# Tuning a minibinder against Petrotoga transaldolase

The starting design is a 69-residue helical minibinder that lays its first two helices, and the loop between them, against transaldolase from Petrotoga.

Target: MIYIDSLEEKAVLLLKNSPISGLTTNPTIIKRDRNAWGFTDTIIYLQNNPGNHFIQGSVKNNNWFKRLEELLEKKEIDSKKFTIKLPWDPLLATFYIKPLKILGFKVCATAVYNLQQAYTALCAGVDYIAFYYDRMKKSNIDIEKKLLDIVNMCSKHKPELRLLGASIKDIQTANELVKLGVHDLTLPLNIAEEYLKVYFPQNDLEIFEDDFKL

Starting binder: SKRLDEYLEFFLTLEYFLRNGYLSEDEVQHFADNLLSMAEAEGDPALASFARRRRARLRRIAREIRRRR

All structures and outcomes here are computed, and none is measured.

The binder's first helix runs from the target's Lys60 across Phe95 to Phe65 and Glu69. Its loop reaches the target's Pro99, Ile102 and Leu103, while its second helix follows Lys98, Thr94, Phe95 and Leu91. Each round mutates the running best, initially this design.

## Round 1: E6D, L14V, Y16Q, F31I

The binder's Glu6 forms a salt bridge with target Lys60, Leu14 touches Phe95, and Phe31 covers Thr94 and Phe95. Tyr16 rests on the target's Phe65 and Lys66 and hydrogen-bonds to Glu69. Would ordering these mutations give a better predicted binder?

No, a worse one. Gln16 hydrogen-bonds to target Asn62 and Glu69 but leaves Phe65, and Ile31 leaves Thr94. Asp6 keeps the salt bridge and Val14 still meets Phe95. Smaller side chains probably cover too little surface.

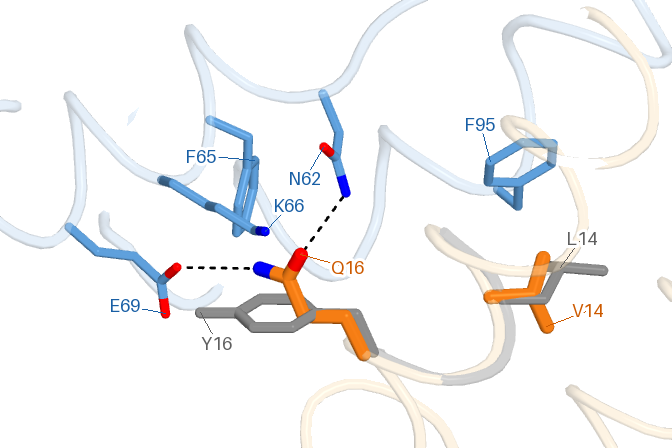
Y16Q and L14V, old side chains gray and new ones orange, with target Asn62, Phe65, Lys66, Glu69 and Phe95 in blue. Here and below, any dashes link polar atoms that lie close in one sampled model; the text goes by what most predictions agree on, which may be fewer bonds.

## Round 2: F10Y, M38R

The binder's Phe10 lies against target Lys60 and Leu92, and Met38 against Leu91 and Leu92. What would you anticipate for binding?

A predicted improvement, and both mutations carry forward. Tyr10 keeps the same partners. Arg38 gives up target Leu92 but holds Leu91 and gains a salt bridge with Asp89. That charge pair is a plausible cause, though its effect cannot be separated from the tyrosine's.

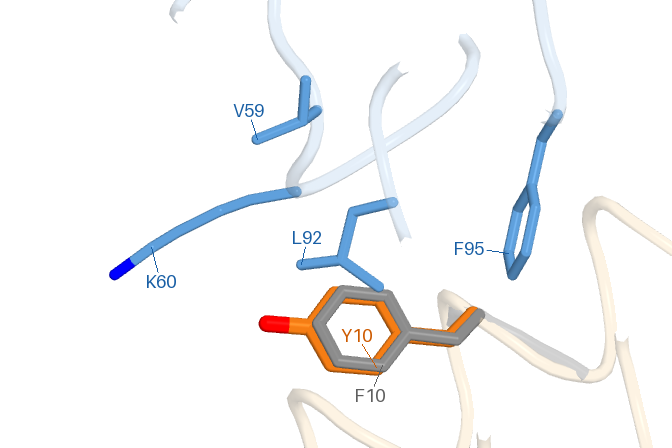
F10Y with target Val59, Lys60, Leu92 and Phe95.

## Round 3: Y22Q, E27D

The binder's Tyr22 nestles among target Phe65, Pro99, Ile102 and Leu103 and both touches and hydrogen-bonds to Glu69. Glu27 lies along target Lys98 in a salt bridge. What do these mutations do to binding?

They are predicted to impair it. Gln22 keeps the hydrogen bond but loses Leu103 and the packing against Glu69, while Asp27 retains only the salt bridge. Glutamine likely fills this mostly hydrophobic patch less well than a ring.

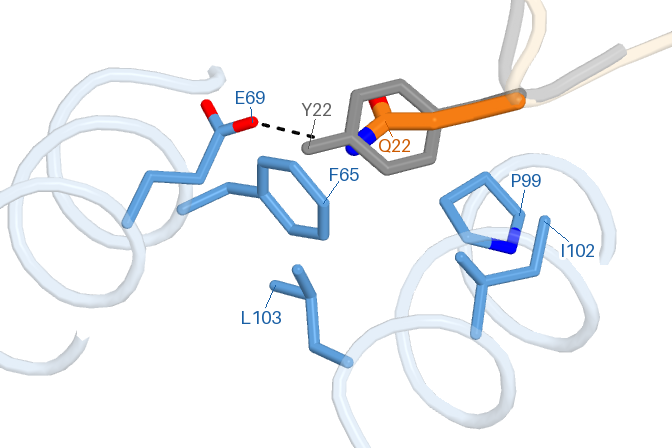
Y22Q with target Phe65, Glu69, Pro99, Ile102 and Leu103.

## Round 4: E6L, S24T, F31L, N34A

The binder's Glu6 pairs with target Lys60, Ser24 has no stable partner, Phe31 covers Thr94 and Phe95, and Asn34 touches Leu91. Does this variant show enhanced predicted affinity over the running best?

Yes, enhanced, and all four mutations carry forward. Leu6 trades the salt bridge for packing against Lys60, Thr24 grazes Lys98, and Leu31 and Ala34 keep their predecessors' partners. Elsewhere, the binder's Glu9, Thr13 and Leu35 pick up target Asn61, Phe95 and Leu91, respectively. Trimming positions 31 and 34 may let the helices settle closer.

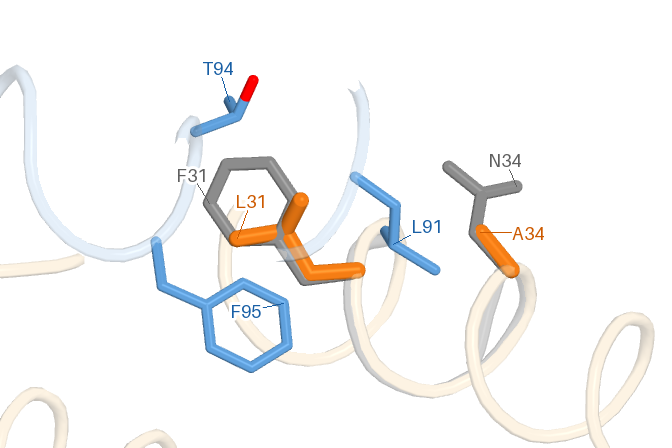
F31L and N34A with target Leu91, Thr94 and Phe95.

## Round 5: L6Q, Y10V, T13Q, Y16W

The binder's Leu6 and Tyr10 touch target Lys60, with Tyr10 also on Leu92. Thr13 sits among target Asn62, Phe95 and Tyr96, and Tyr16 bonds to Glu69. Do these mutations make the modelled binder stickier?

No, far less sticky. Gln6 loses contact, Val10 touches only Phe95, and Trp16 stays on Phe65 and Lys66 without the Glu69 bond. Gln13 hydrogen-bonds to target Tyr96 and the Lys60 backbone, apparently too little compensation.

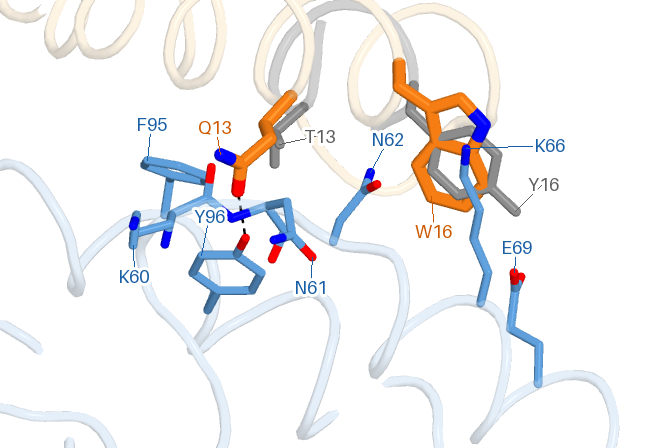
T13Q and Y16W with target Lys60, Asn61, Asn62, Lys66, Glu69, Phe95 and Tyr96.

## Round 6: Y10F, E27S

The binder's Tyr10 spans target Lys60 and Leu92, and Glu27 pairs with Lys98. Would ordering this variant give a better predicted binder?

No, a much worse one. Phe10 keeps both partners, but Ser27, short and uncharged, has no lasting contact. The missing salt bridge is the likelier cause, although the lost tyrosine hydroxyl may contribute.

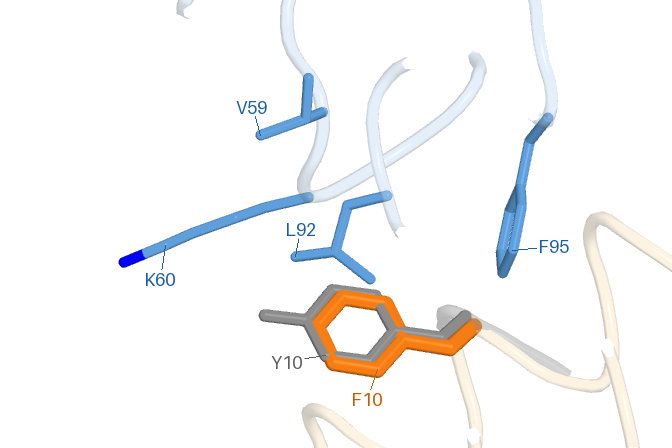
Y10F with target Val59, Lys60, Leu92 and Phe95.

## Round 7: F17L, E27R

The binder's Phe17 sits among target Phe65, Phe95, Tyr96 and Pro99, while Glu27 complements Lys98. What outcome would you anticipate?

A decline in predicted binding. Leu17 no longer reaches Tyr96, and Arg27 merely brushes Thr94. Leucine may underfill the aromatic pocket, and a positive side chain cannot replace glutamate as the lysine's partner.

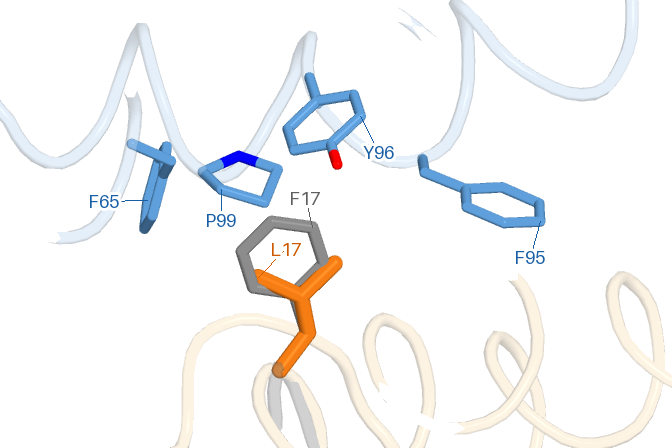
F17L with target Phe65, Phe95, Tyr96 and Pro99.

## Round 8: Y10I, L14W, Y16E, Y22W

The binder's Tyr10 touches target Lys60 and Leu92, and Leu14 touches Phe95. Tyr16 and Tyr22 both contact target Phe65 and Glu69. What happens to binding?

It is predicted to be severely impaired. Ile10 loses Lys60, and Glu16 leaves Phe65 and Glu69 despite gaining a salt bridge with Lys66. The tryptophans keep most of the old contacts, but the binder's Leu23 shifts from target Lys98 and Pro99 to Phe95, suggesting that their bulk displaces the loop.

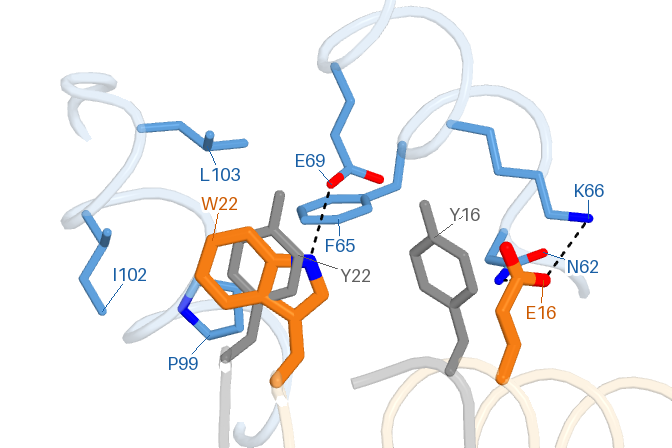
Y22W and Y16E with target Asn62, Phe65, Lys66, Glu69, Pro99, Ile102 and Leu103.

## Round 9: L12S, E27M, L31V, R38H

The binder's Leu12 skims target Asn62 and Leu31 covers Thr94 and Phe95. Glu27 and Arg38 pair with target Lys98 and Asp89. Is predicted affinity enhanced over the running best?

No, greatly diminished. Met27 and His38 still touch Lys98 and Leu91, but both salt bridges vanish. Val31 loses Thr94 and Ser12 makes no stable contact. Packing alone seems a poor substitute for the charge pairs.

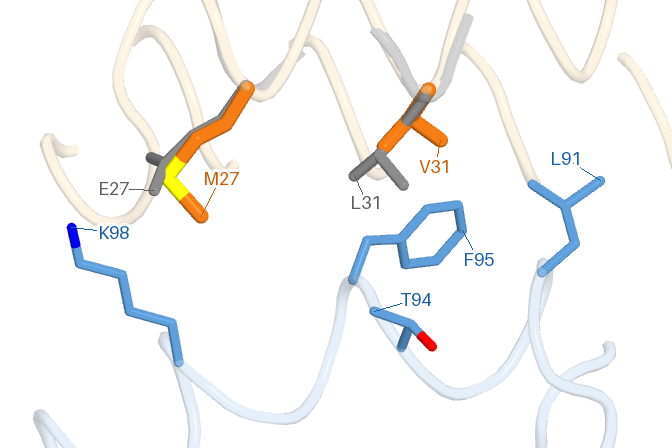
L31V and E27M with target Leu91, Thr94, Phe95 and Lys98.

## Round 10: Y16V, L31V

The binder's Tyr16 engages target Phe65, Lys66 and Glu69, and Leu31 engages Thr94 and Phe95. Does valine at both positions make the modelled binder stickier?

No, much less sticky. Val16 only grazes Asn62, Val31 keeps just Phe95, and the binder's Tyr10 slips off Lys60. Valine is probably too short to span these gaps.

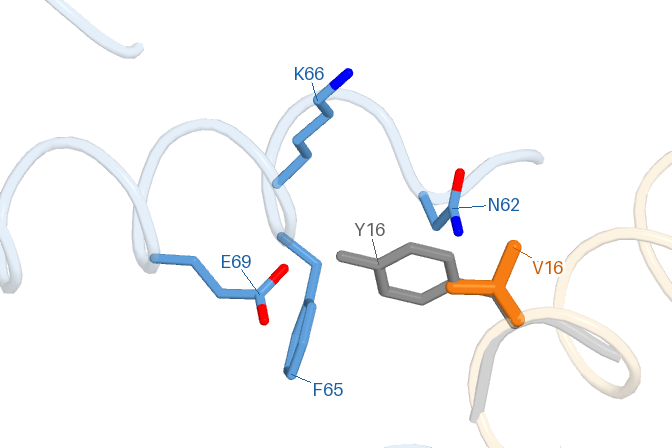
Y16V with target Asn62, Phe65, Lys66 and Glu69.

## Round 11: Y16H, I65V

The binder's Tyr16 offers a ring to target Phe65 and Lys66 and a hydrogen bond to Glu69. Binder Ile65, in the third helix, has no lasting target contact. Would ordering this variant give a better predicted binder?

No, a roughly equivalent one, so the running best stands. His16 preserves the bond and the packing on Phe65 and Lys66, and Val65 stays uninvolved. Histidine alone among the replacements at 16 keeps both Phe65 and the Glu69 bond, which may explain the tolerance.

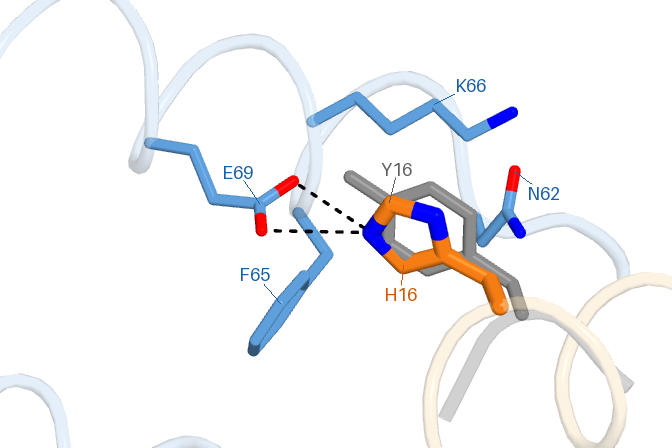
Y16H with target Asn62, Phe65, Lys66 and Glu69.

## Round 12: Y10F, T24S, A34N, R38M

These mutations restore starting residues. The binder's Tyr10 touches target Lys60 and Leu92, Thr24 grazes Lys98, Ala34 meets Leu91, and Arg38 pairs with Asp89. What would you anticipate?

A predicted decline. Phe10 and Asn34 keep the same partners, and Ser24 loses touch. Met38 regains Leu92 but forfeits the salt bridge, while binder Leu35 moves from target Leu91 to Phe95. The result again suggests that the Asp89 pairing helps, without isolating it.

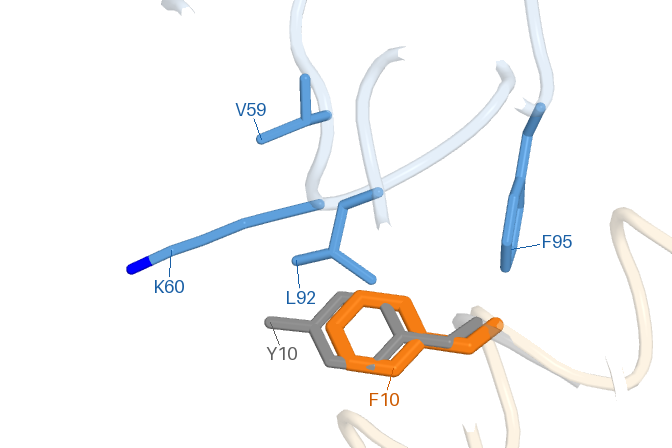
Y10F with target Val59, Lys60, Leu92 and Phe95.

## Round 13: L12M, Y16E, L23F, E27M

The binder's Leu12 skims target Asn62, Tyr16 bonds to Glu69, Leu23 touches Lys98 and Pro99, and Glu27 pairs with Lys98. What do these mutations do to binding?

They are predicted to impair it greatly. Glu16 pairs with Lys66 but brings negative charge close to Glu69. Met27 cannot form a salt bridge, Phe23 swaps Lys98 for Phe95, and Met12 loses contact. Binder Phe17 also leaves Phe95, so poorer charge matching and disturbed packing may both contribute.

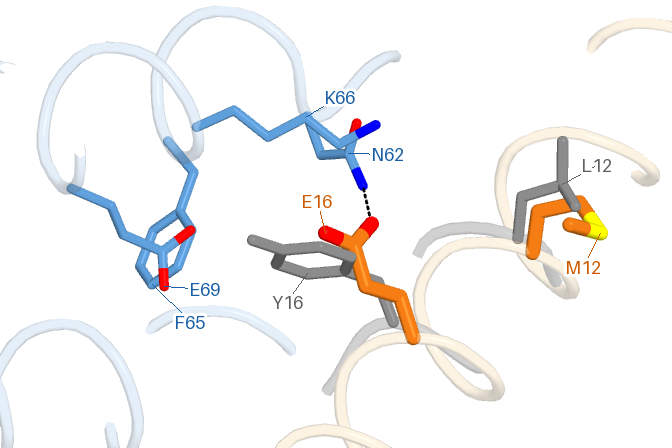
Y16E and L12M with target Asn62, Phe65, Lys66 and Glu69.

## Round 14: E9V, T13D

The binder's Glu9 touches target Asn61, and Thr13 fits against Asn62, Phe95 and Tyr96. Does this variant show enhanced predicted affinity?

No, diminished. Val9 keeps Asn61. Asp13 hydrogen-bonds to Asn62 and Tyr96 but leaves Phe95. Partly burying a carboxylate probably costs more than those bonds repay.

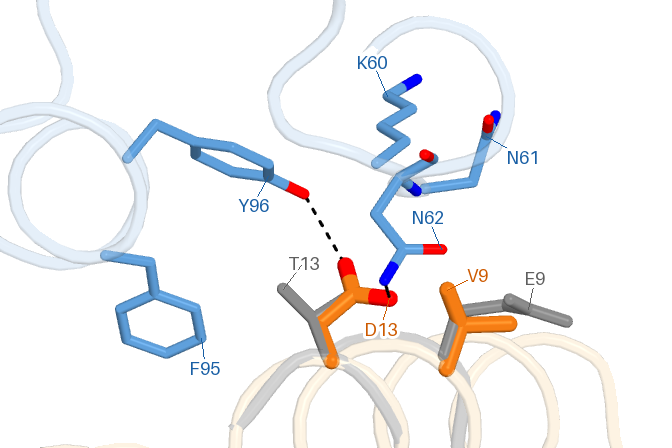
T13D and E9V with target Lys60, Asn61, Asn62, Phe95 and Tyr96.

## Round 15: L14E, A34K

The binder's Leu14 rests on target Phe95, and Ala34 on Leu91. Do these mutations make the modelled binder stickier?

No, far less sticky. Glu14 and Lys34 keep those partners, though binder Leu35 loses Leu91. The contacts explain little, but pressing charged groups against hydrophobic residues likely carries a cost for shedding water.

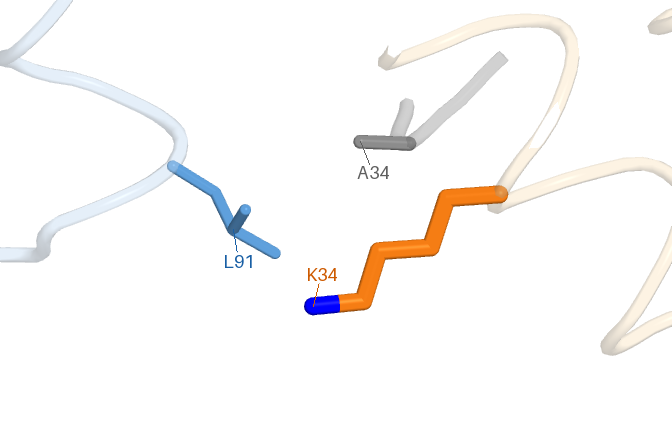
A34K with target Leu91.

## The resulting design

The best design comes from round 4 and carries E6L, F10Y, S24T, F31L, N34A and M38R. It is predicted to bind far better than the start, with a confidently modelled interface.

Final binder: SKRLDLYLEYFLTLEYFLRNGYLTEDEVQHLADALLSRAEAEGDPALASFARRRRARLRRIAREIRRRR

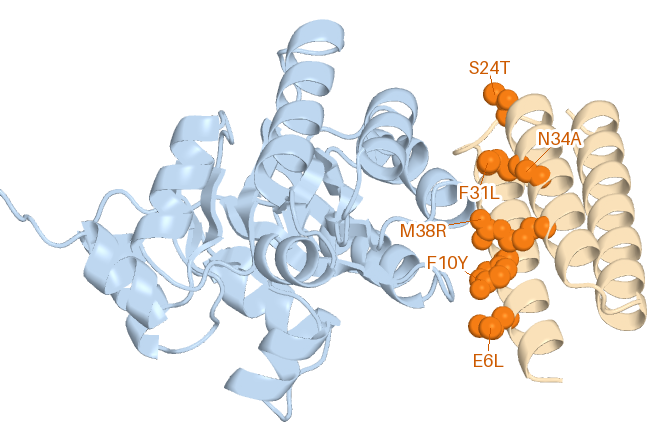
The final complex, target pale blue and binder pale orange, with side chains that differ from the start as orange spheres.

## What this target wants

Because mutations came in groups, each preference is an inference. The predictions favor a hydrophobic center around the target's Phe95, supplied by the binder's Leu14, Phe17 and Leu31 alongside a compact, uncharged Thr13. They favor Ala34 and Leu35 against target Leu91, and Leu6 and Tyr10 along target Lys60.

Near target Phe65 and Glu69, they favor rings that also hydrogen-bond: tyrosine or histidine at binder position 16, and tyrosine at 22. At the edges, they favor the binder's Glu27 opposite target Lys98 and Arg38 opposite target Asp89.

They disfavor breaking those salt bridges, placing charge at binder positions 13, 14, 16 or 34, and using short, branched side chains at 10, 16 or 31.